Q: The target is a cupin domain-containing protein from Hyphomicrobium sp., possibly a single domain of it: MNIHDVSTLLDAMPVAHVTPDMSEGDAIDCMRVLGTFQGCLMGLVHFHGQTGWERHAGGDEMLFILEGETELTQLTPDGEIQKTARKGDVVQIPAGVWHSQRTLSPVKLMFLTVSEGSEGRATRPTGP

The starting design is a 67-residue minibinder: MEDSPFSWKFRLAFSKPLRKLREKGLSEEEAKEELKKVMRKYSLSSDASDVLDKIAEKMVEDFYKNN

Structure prediction before any mutation:
């Protein structure tokens, strides 16, 4: 049985300033892996900025927003959906769906992410 | 490179360590072993080790293929 004090861990983690191409400096201390859960990696990240695009064919992704606000963009066949998540929100992102984040303030979040079948792009993906 | 087989979180955390290993002149196989050690350092639980090892190997393979 493992118990994680995520508030204390996140408070000790510096903020990473992210761009879609991830050309930033040393951000290794801005992420922590807590373990696994039902085939997902369970971890923490503290960041501010615009992520690139990603999708996870291996399963749904969950984000729990512990601090800050983030605008999530999800691609659909007909365009895109944008929604803002904030402290206390849980975000569920379906498997295989392209998505990105633009933070409105620095974000501390916990993630459950399947690494198998993950893909990333610096620019908006084209095609279905 | 615009395309990546990894979550942005792993690129954020480990791209710079990976570049440093290549700059030291490590072979692909040596870099895999070293990146595994780096990733394990940032895991609070040993139950993730197998998944992280696979991610480390794939990151090194991708980096060395594209350089």

Where do they meet?

A: The binder's N-terminal loop follows the target's Gly120 to Thr123. Helix 1 lies against target residues including Met22, Ile28, Met31 and Glu54, while helix 2, the next loop and helix 3 cover Ile28 to Thr36 and Leu41. All structures and outcomes here are computed predictions, not measurements.

Q: What does F6M/L52V do to the binder?

A: The predicted effect is negative. In helix 3, Leu52 rests against the target's Val33 and Leu41, but the shorter valine reaches only Val33, a plausible cost. Loop position 6 makes little contact either way. The starting sequence remains the working design.

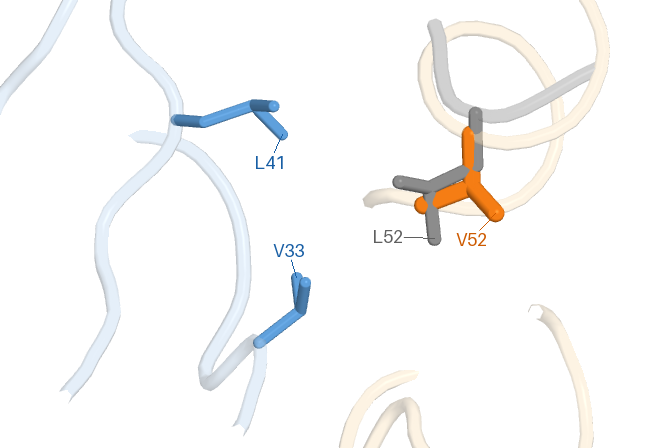
L52V beside target Val33 and Leu41, with the old side chain gray, the new one orange and target residues blue. Here and below, any dashes link polar atoms that lie close in one sampled model; only those that persist from model to model count as bonds in the text.

Q: And S4K/V38L?

A: Predicted affinity is higher, so this becomes the working design. Loop position 4 keeps its backbone hydrogen bond to the target's Gly120. In helix 2, the longer Leu38 meets the target's Ile28, which valine only grazes. That nonpolar contact may help, although neither mutation is tried alone and some contacts disappear elsewhere.

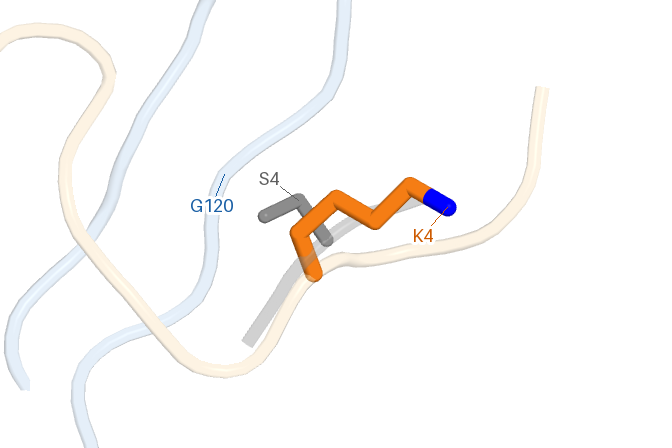
S4K with target Gly120.

Q: How does F6L/K9I/L52N fare?

A: It has a strongly negative predicted effect and is dropped. In helix 1, Ile9 trades lysine's salt bridge with the target's Glu54 for contact with Met31 and Val45. Polar Asn52 largely lets go of the target's Val33 and Leu41, a likely poor match for that hydrophobic patch. Leu6 stays peripheral.

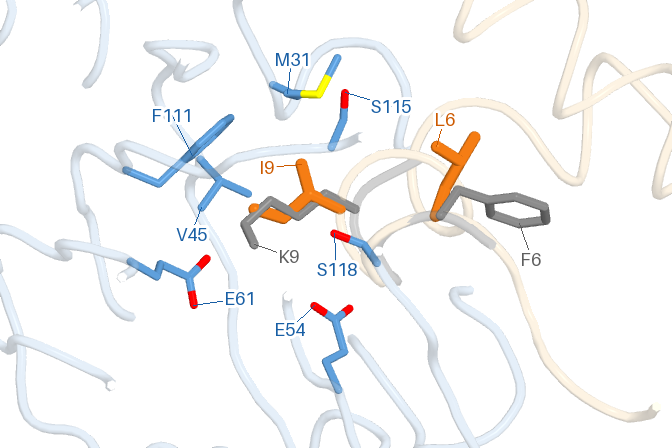
K9I/F6L with target Met31, Val45, Glu54, Glu61 and Phe111.

Q: What about Y42R alone?

A: The predicted effect is positive, and Arg42 joins the working design. In the preceding model, this helix 2 tyrosine only leans on the target's Ile28. Arginine keeps that contact, forms a salt bridge with Asp29, and hydrogen-bonds to the backbone of Ile28, Met31 and Val33. These gains apparently outweigh having the target's like-charged Arg32 nearby.

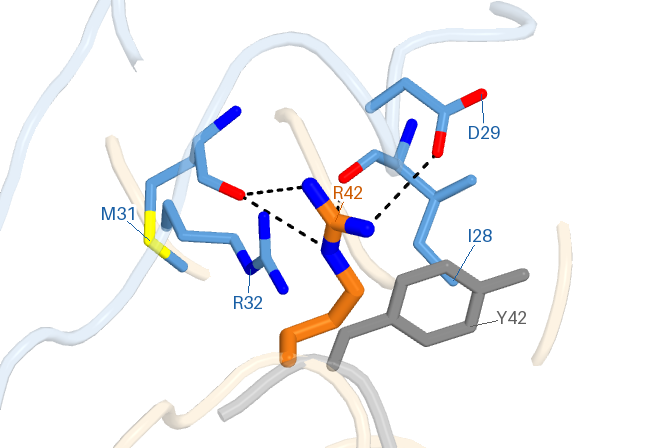
Y42R with target Ile28, Asp29, Met31 and Arg32.

Q: What comes of K9S/S45Y?

A: Predicted affinity is much lower, so neither stays. Small Ser9 gives up salt bridges to the target's Glu54 and Glu61 and most contact with Phe111. Tyr45, in the loop before helix 3, newly reaches the target's Asn2 and His4. The loss cannot be divided between the two mutations.

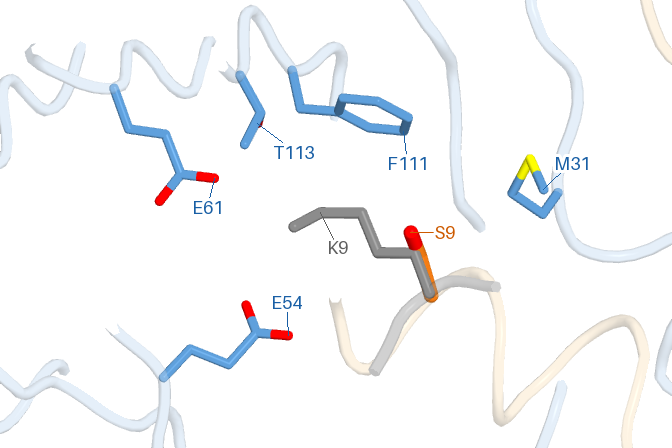
K9S with target Met31, Glu54, Glu61 and Phe111.

Q: And A48I/V51A, in helix 3?

A: The pair is rejected, with a large negative predicted effect. Ile48 adds the target's Val33 and Thr36 to alanine's contact with Gly35, while Ala51 loses most of valine's hold on Leu41. Crowding at one position or a gap at the other could be responsible.

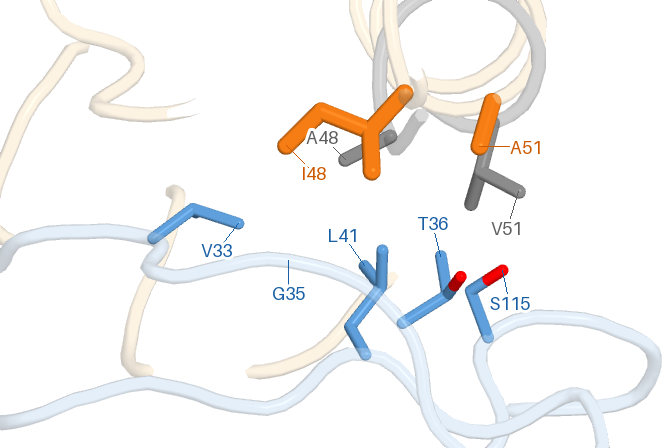
A48I/V51A with target Val33, Gly35, Thr36 and Leu41.

Q: How does L44Q/D47T compare?

A: Predicted affinity falls, and the working design stands. Gln44, in the loop, gains a hydrogen bond to the target's Arg32 but loses leucine's packing against His4 and Leu9. In helix 3, Thr47 loses aspartate's hydrogen bonds to the side chain and backbone of the target's Thr36. Either loss could matter.

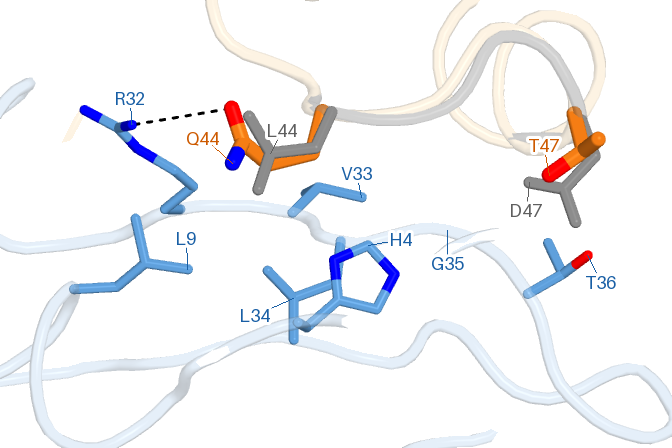
L44Q/D47T with target His4, Leu9, Arg32 and Thr36.

Q: What happens with W8A?

A: The predicted effect is negative, so tryptophan stays. From helix 1, its broad ring system contacts the target's Met22, Val45, Phe47, Thr51 and Glu54. Alanine retains only the Met22 contact and the hydrogen bond from its backbone to Glu54, suggesting that the bulk fills useful space.

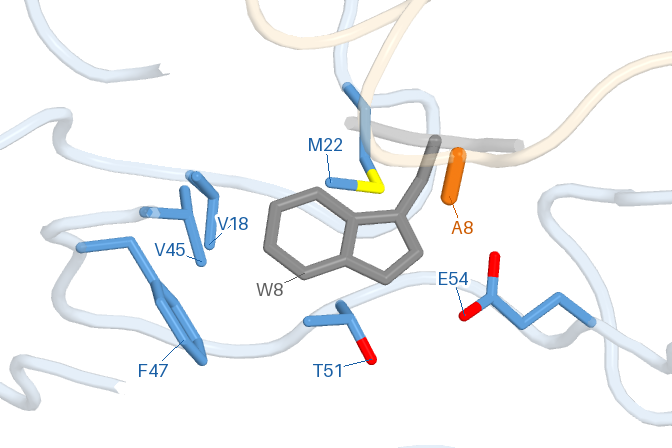
W8A with target Met22, Val45, Phe47, Thr51 and Glu54.

Q: And A13L/P17D, in the same helix?

A: Predicted affinity drops sharply, and both are discarded. Leu13 meets the target's Met31 just as alanine does, while Asp17 loses proline's faint contact with Ile28. Neighboring binder residues shift, with Phe14 leaving the target's Ile28. The helix may sit differently, but the contacts do not fully explain so large a loss.

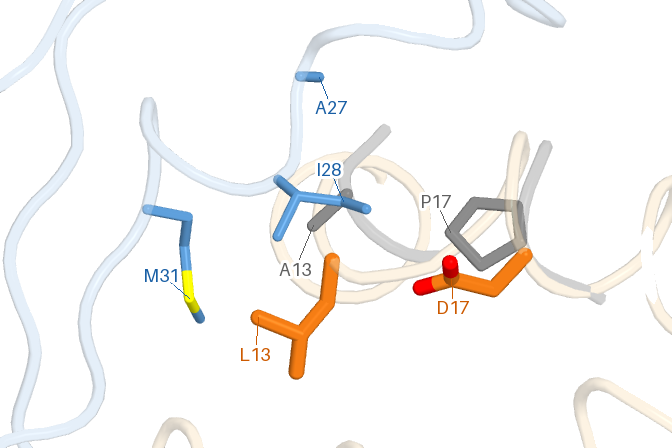
A13L/P17D with target Ala27, Ile28 and Met31.

Q: What do the loop mutations P5L/S45N do?

A: Their predicted effect is negative, and they are set aside. Both replace residues with little contact: Leu5 gains a backbone hydrogen bond to the target's Gly120, and Asn45 bonds to Asn2 and the Leu34 backbone. However, the binder's Asp3 loses its salt bridge with the target's Arg121, and Leu12 leaves Met22. Local gains may be offset elsewhere.

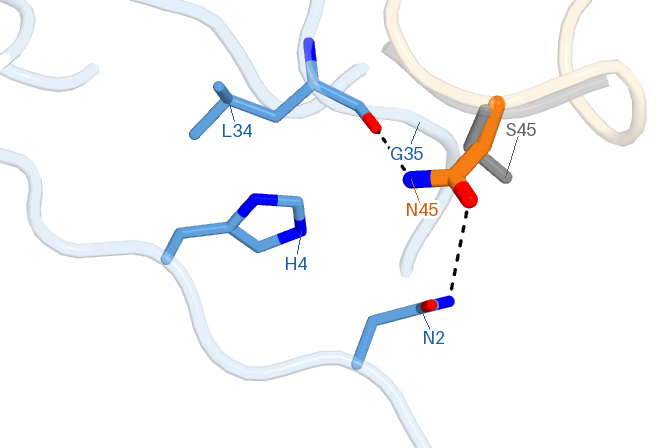
S45N with target Asn2, His4, Leu34 and Gly35.

Q: What about F6R/L12V?

A: Predicted affinity is lower, so the pair is not kept. Arg6 only skims the surface, like phenylalanine. In helix 1, Leu12 contacts the target's Ala16, Val18, Met22 and Ala27, whereas valine reaches only Val18 and Met22. It may be too short for this nonpolar pocket.

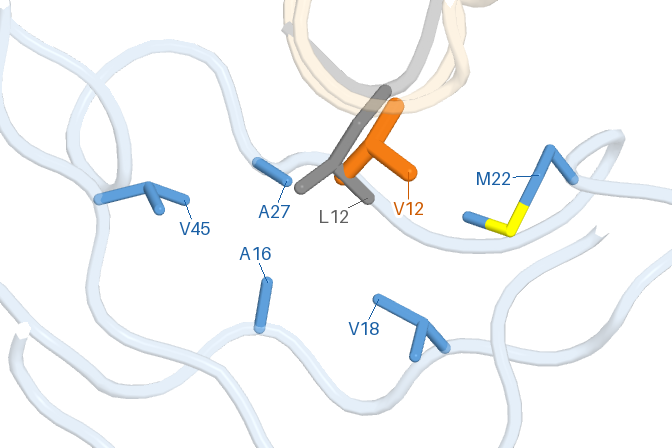
L12V with target Ala16, Val18, Met22 and Ala27.

Q: And E2A?

A: Predicted affinity is essentially unchanged, and the working design keeps glutamate. At this stage Glu2 only brushes the target's Gly120, Arg121 and Thr123, and alanine still brushes Gly120, so there seems little to lose.

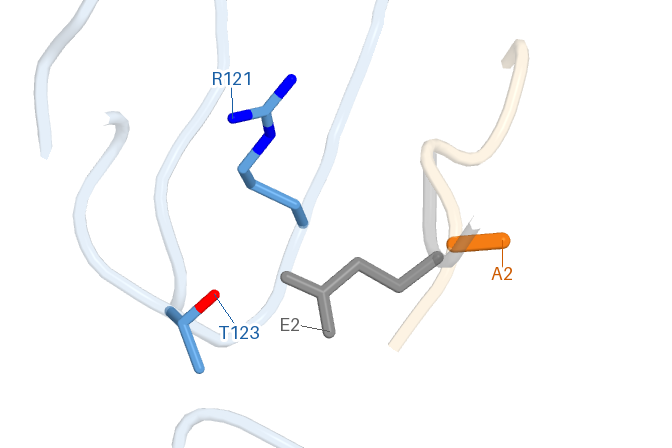
E2A with target Arg121 and Thr123.

Q: How does F6N/S7H/K16R turn out?

A: The predicted effect is negative, and none carries forward. Asn6 gains a hydrogen bond to the target's Ser115. His7 exchanges serine's hydrogen bond to Glu54 for contact with the target's Thr113 and Ser115. In helix 1, Arg16 keeps the target's Asp26, leaves Glu24 and adds a backbone bond to Gly25. These exchanges reveal no clear cause.

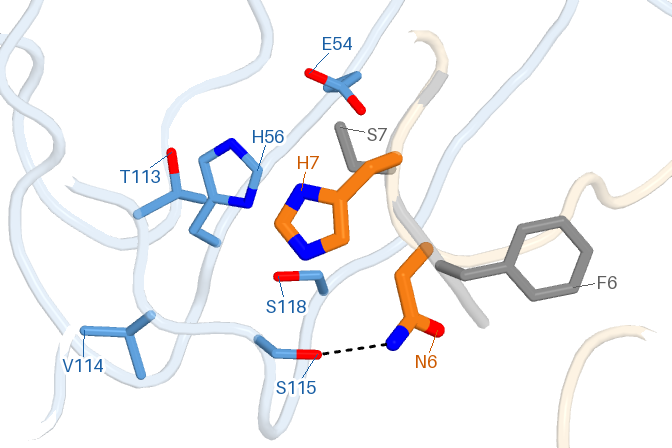
S7H/F6N with target Glu54, Thr113 and Ser115.

Q: And K9R/F10P/S45G?

A: Predicted affinity is far lower, and the trial is rejected. The binder cannot be placed reliably, so its new contacts are unknown. Phe10 normally lies against the target's Met31, Val33 and Leu41. Proline removes that ring and lacks a backbone NH, so it may disturb helix 1, though the other mutations could contribute.

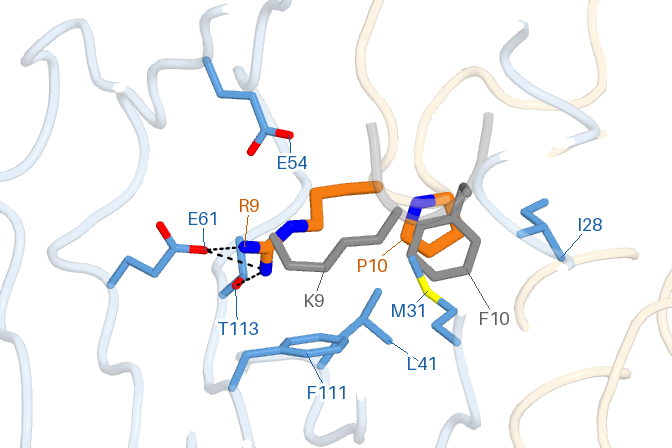
K9R/F10P with target Met31, Leu41, Glu54, Glu61 and Phe111.

Q: What does M1E/K9P/L12M do?

A: Predicted affinity rises, making this the working design. Where Met1 has no stable contact, Glu1 forms a salt bridge with the target's Arg121 and hydrogen bonds to Ala122 and Thr123. Flexible Met12 extends leucine's nonpolar contacts to the target's Cys30, Met31 and Val45, and makes backbone bonds to Asp26 and Ala27.

Pro9 gives up both of lysine's salt bridges, so they are not indispensable here. Proline is often tolerated near a helix's start, which may apply. No mutation can be credited separately.

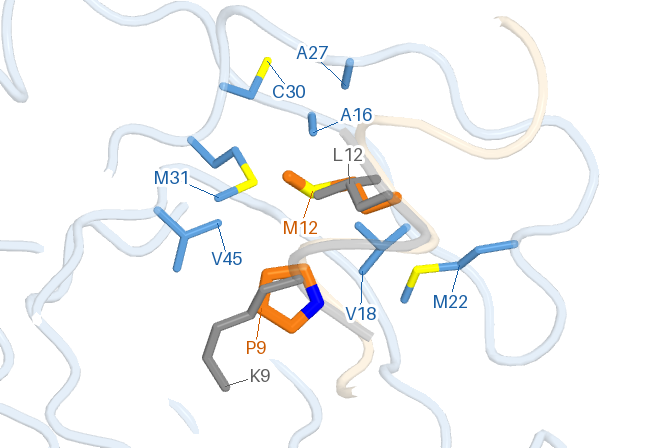
L12M/K9P with target Ala16, Val18, Met22, Cys30, Met31 and Val45.

Q: And K16R by itself?

A: The predicted effect is neutral, so lysine stays. Lys16 contacts the target's Gly25 and Asp26, while arginine hydrogen-bonds to the backbone from Ser23 to Gly25 and touches Met22. The binder's Trp8 and Met12 both lose contact with the target's Met22, perhaps cancelling the gain.

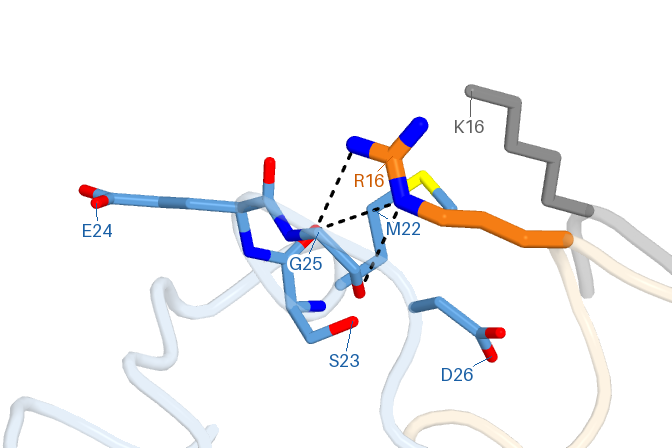
K16R with target Met22, Ser23, Glu24, Gly25 and Asp26.

Q: Which design is best overall?

A: The one carrying M1E/S4K/K9P/L12M/V38L/Y42R, with a confidently modelled interface and much higher predicted affinity than the start: EEDKPFSWPFRMAFSKPLRKLREKGLSEEEAKEELKKLMRKRSLSSDASDVLDKIAEKMVEDFYKNN

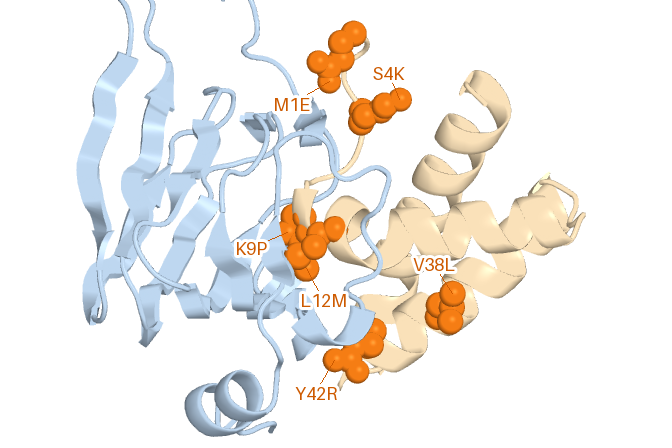
The final complex, with the target pale blue, the binder pale orange and side chains that differ from the start as orange spheres.

Q: What does this target want from a binder?

A: The predictions favor well-fitted hydrophobic side chains bordered by polar anchors. Single mutations give the clearest evidence: bulky Trp8 against the target's Val45 and Phe47, and Arg42 pairing with the target's Asp29 and nearby backbone.

Combined mutations suggest a long nonpolar residue at binder position 12, as well as Phe10, Val51 and Leu52 over the target's Met31, Val33 and Leu41. They also support Leu44 against the target's Leu9, Asp47 bonding to Thr36, and an acidic position 1 near Arg121. Binder positions 2 and 16 tolerate alanine and arginine, respectively.

The predictions argue against shrinking the hydrophobic anchors or making them polar and, less certainly, against proline at 10 or extra bulk at 13 and 48. New contacts alone do not ensure higher predicted affinity, since they can come with losses elsewhere.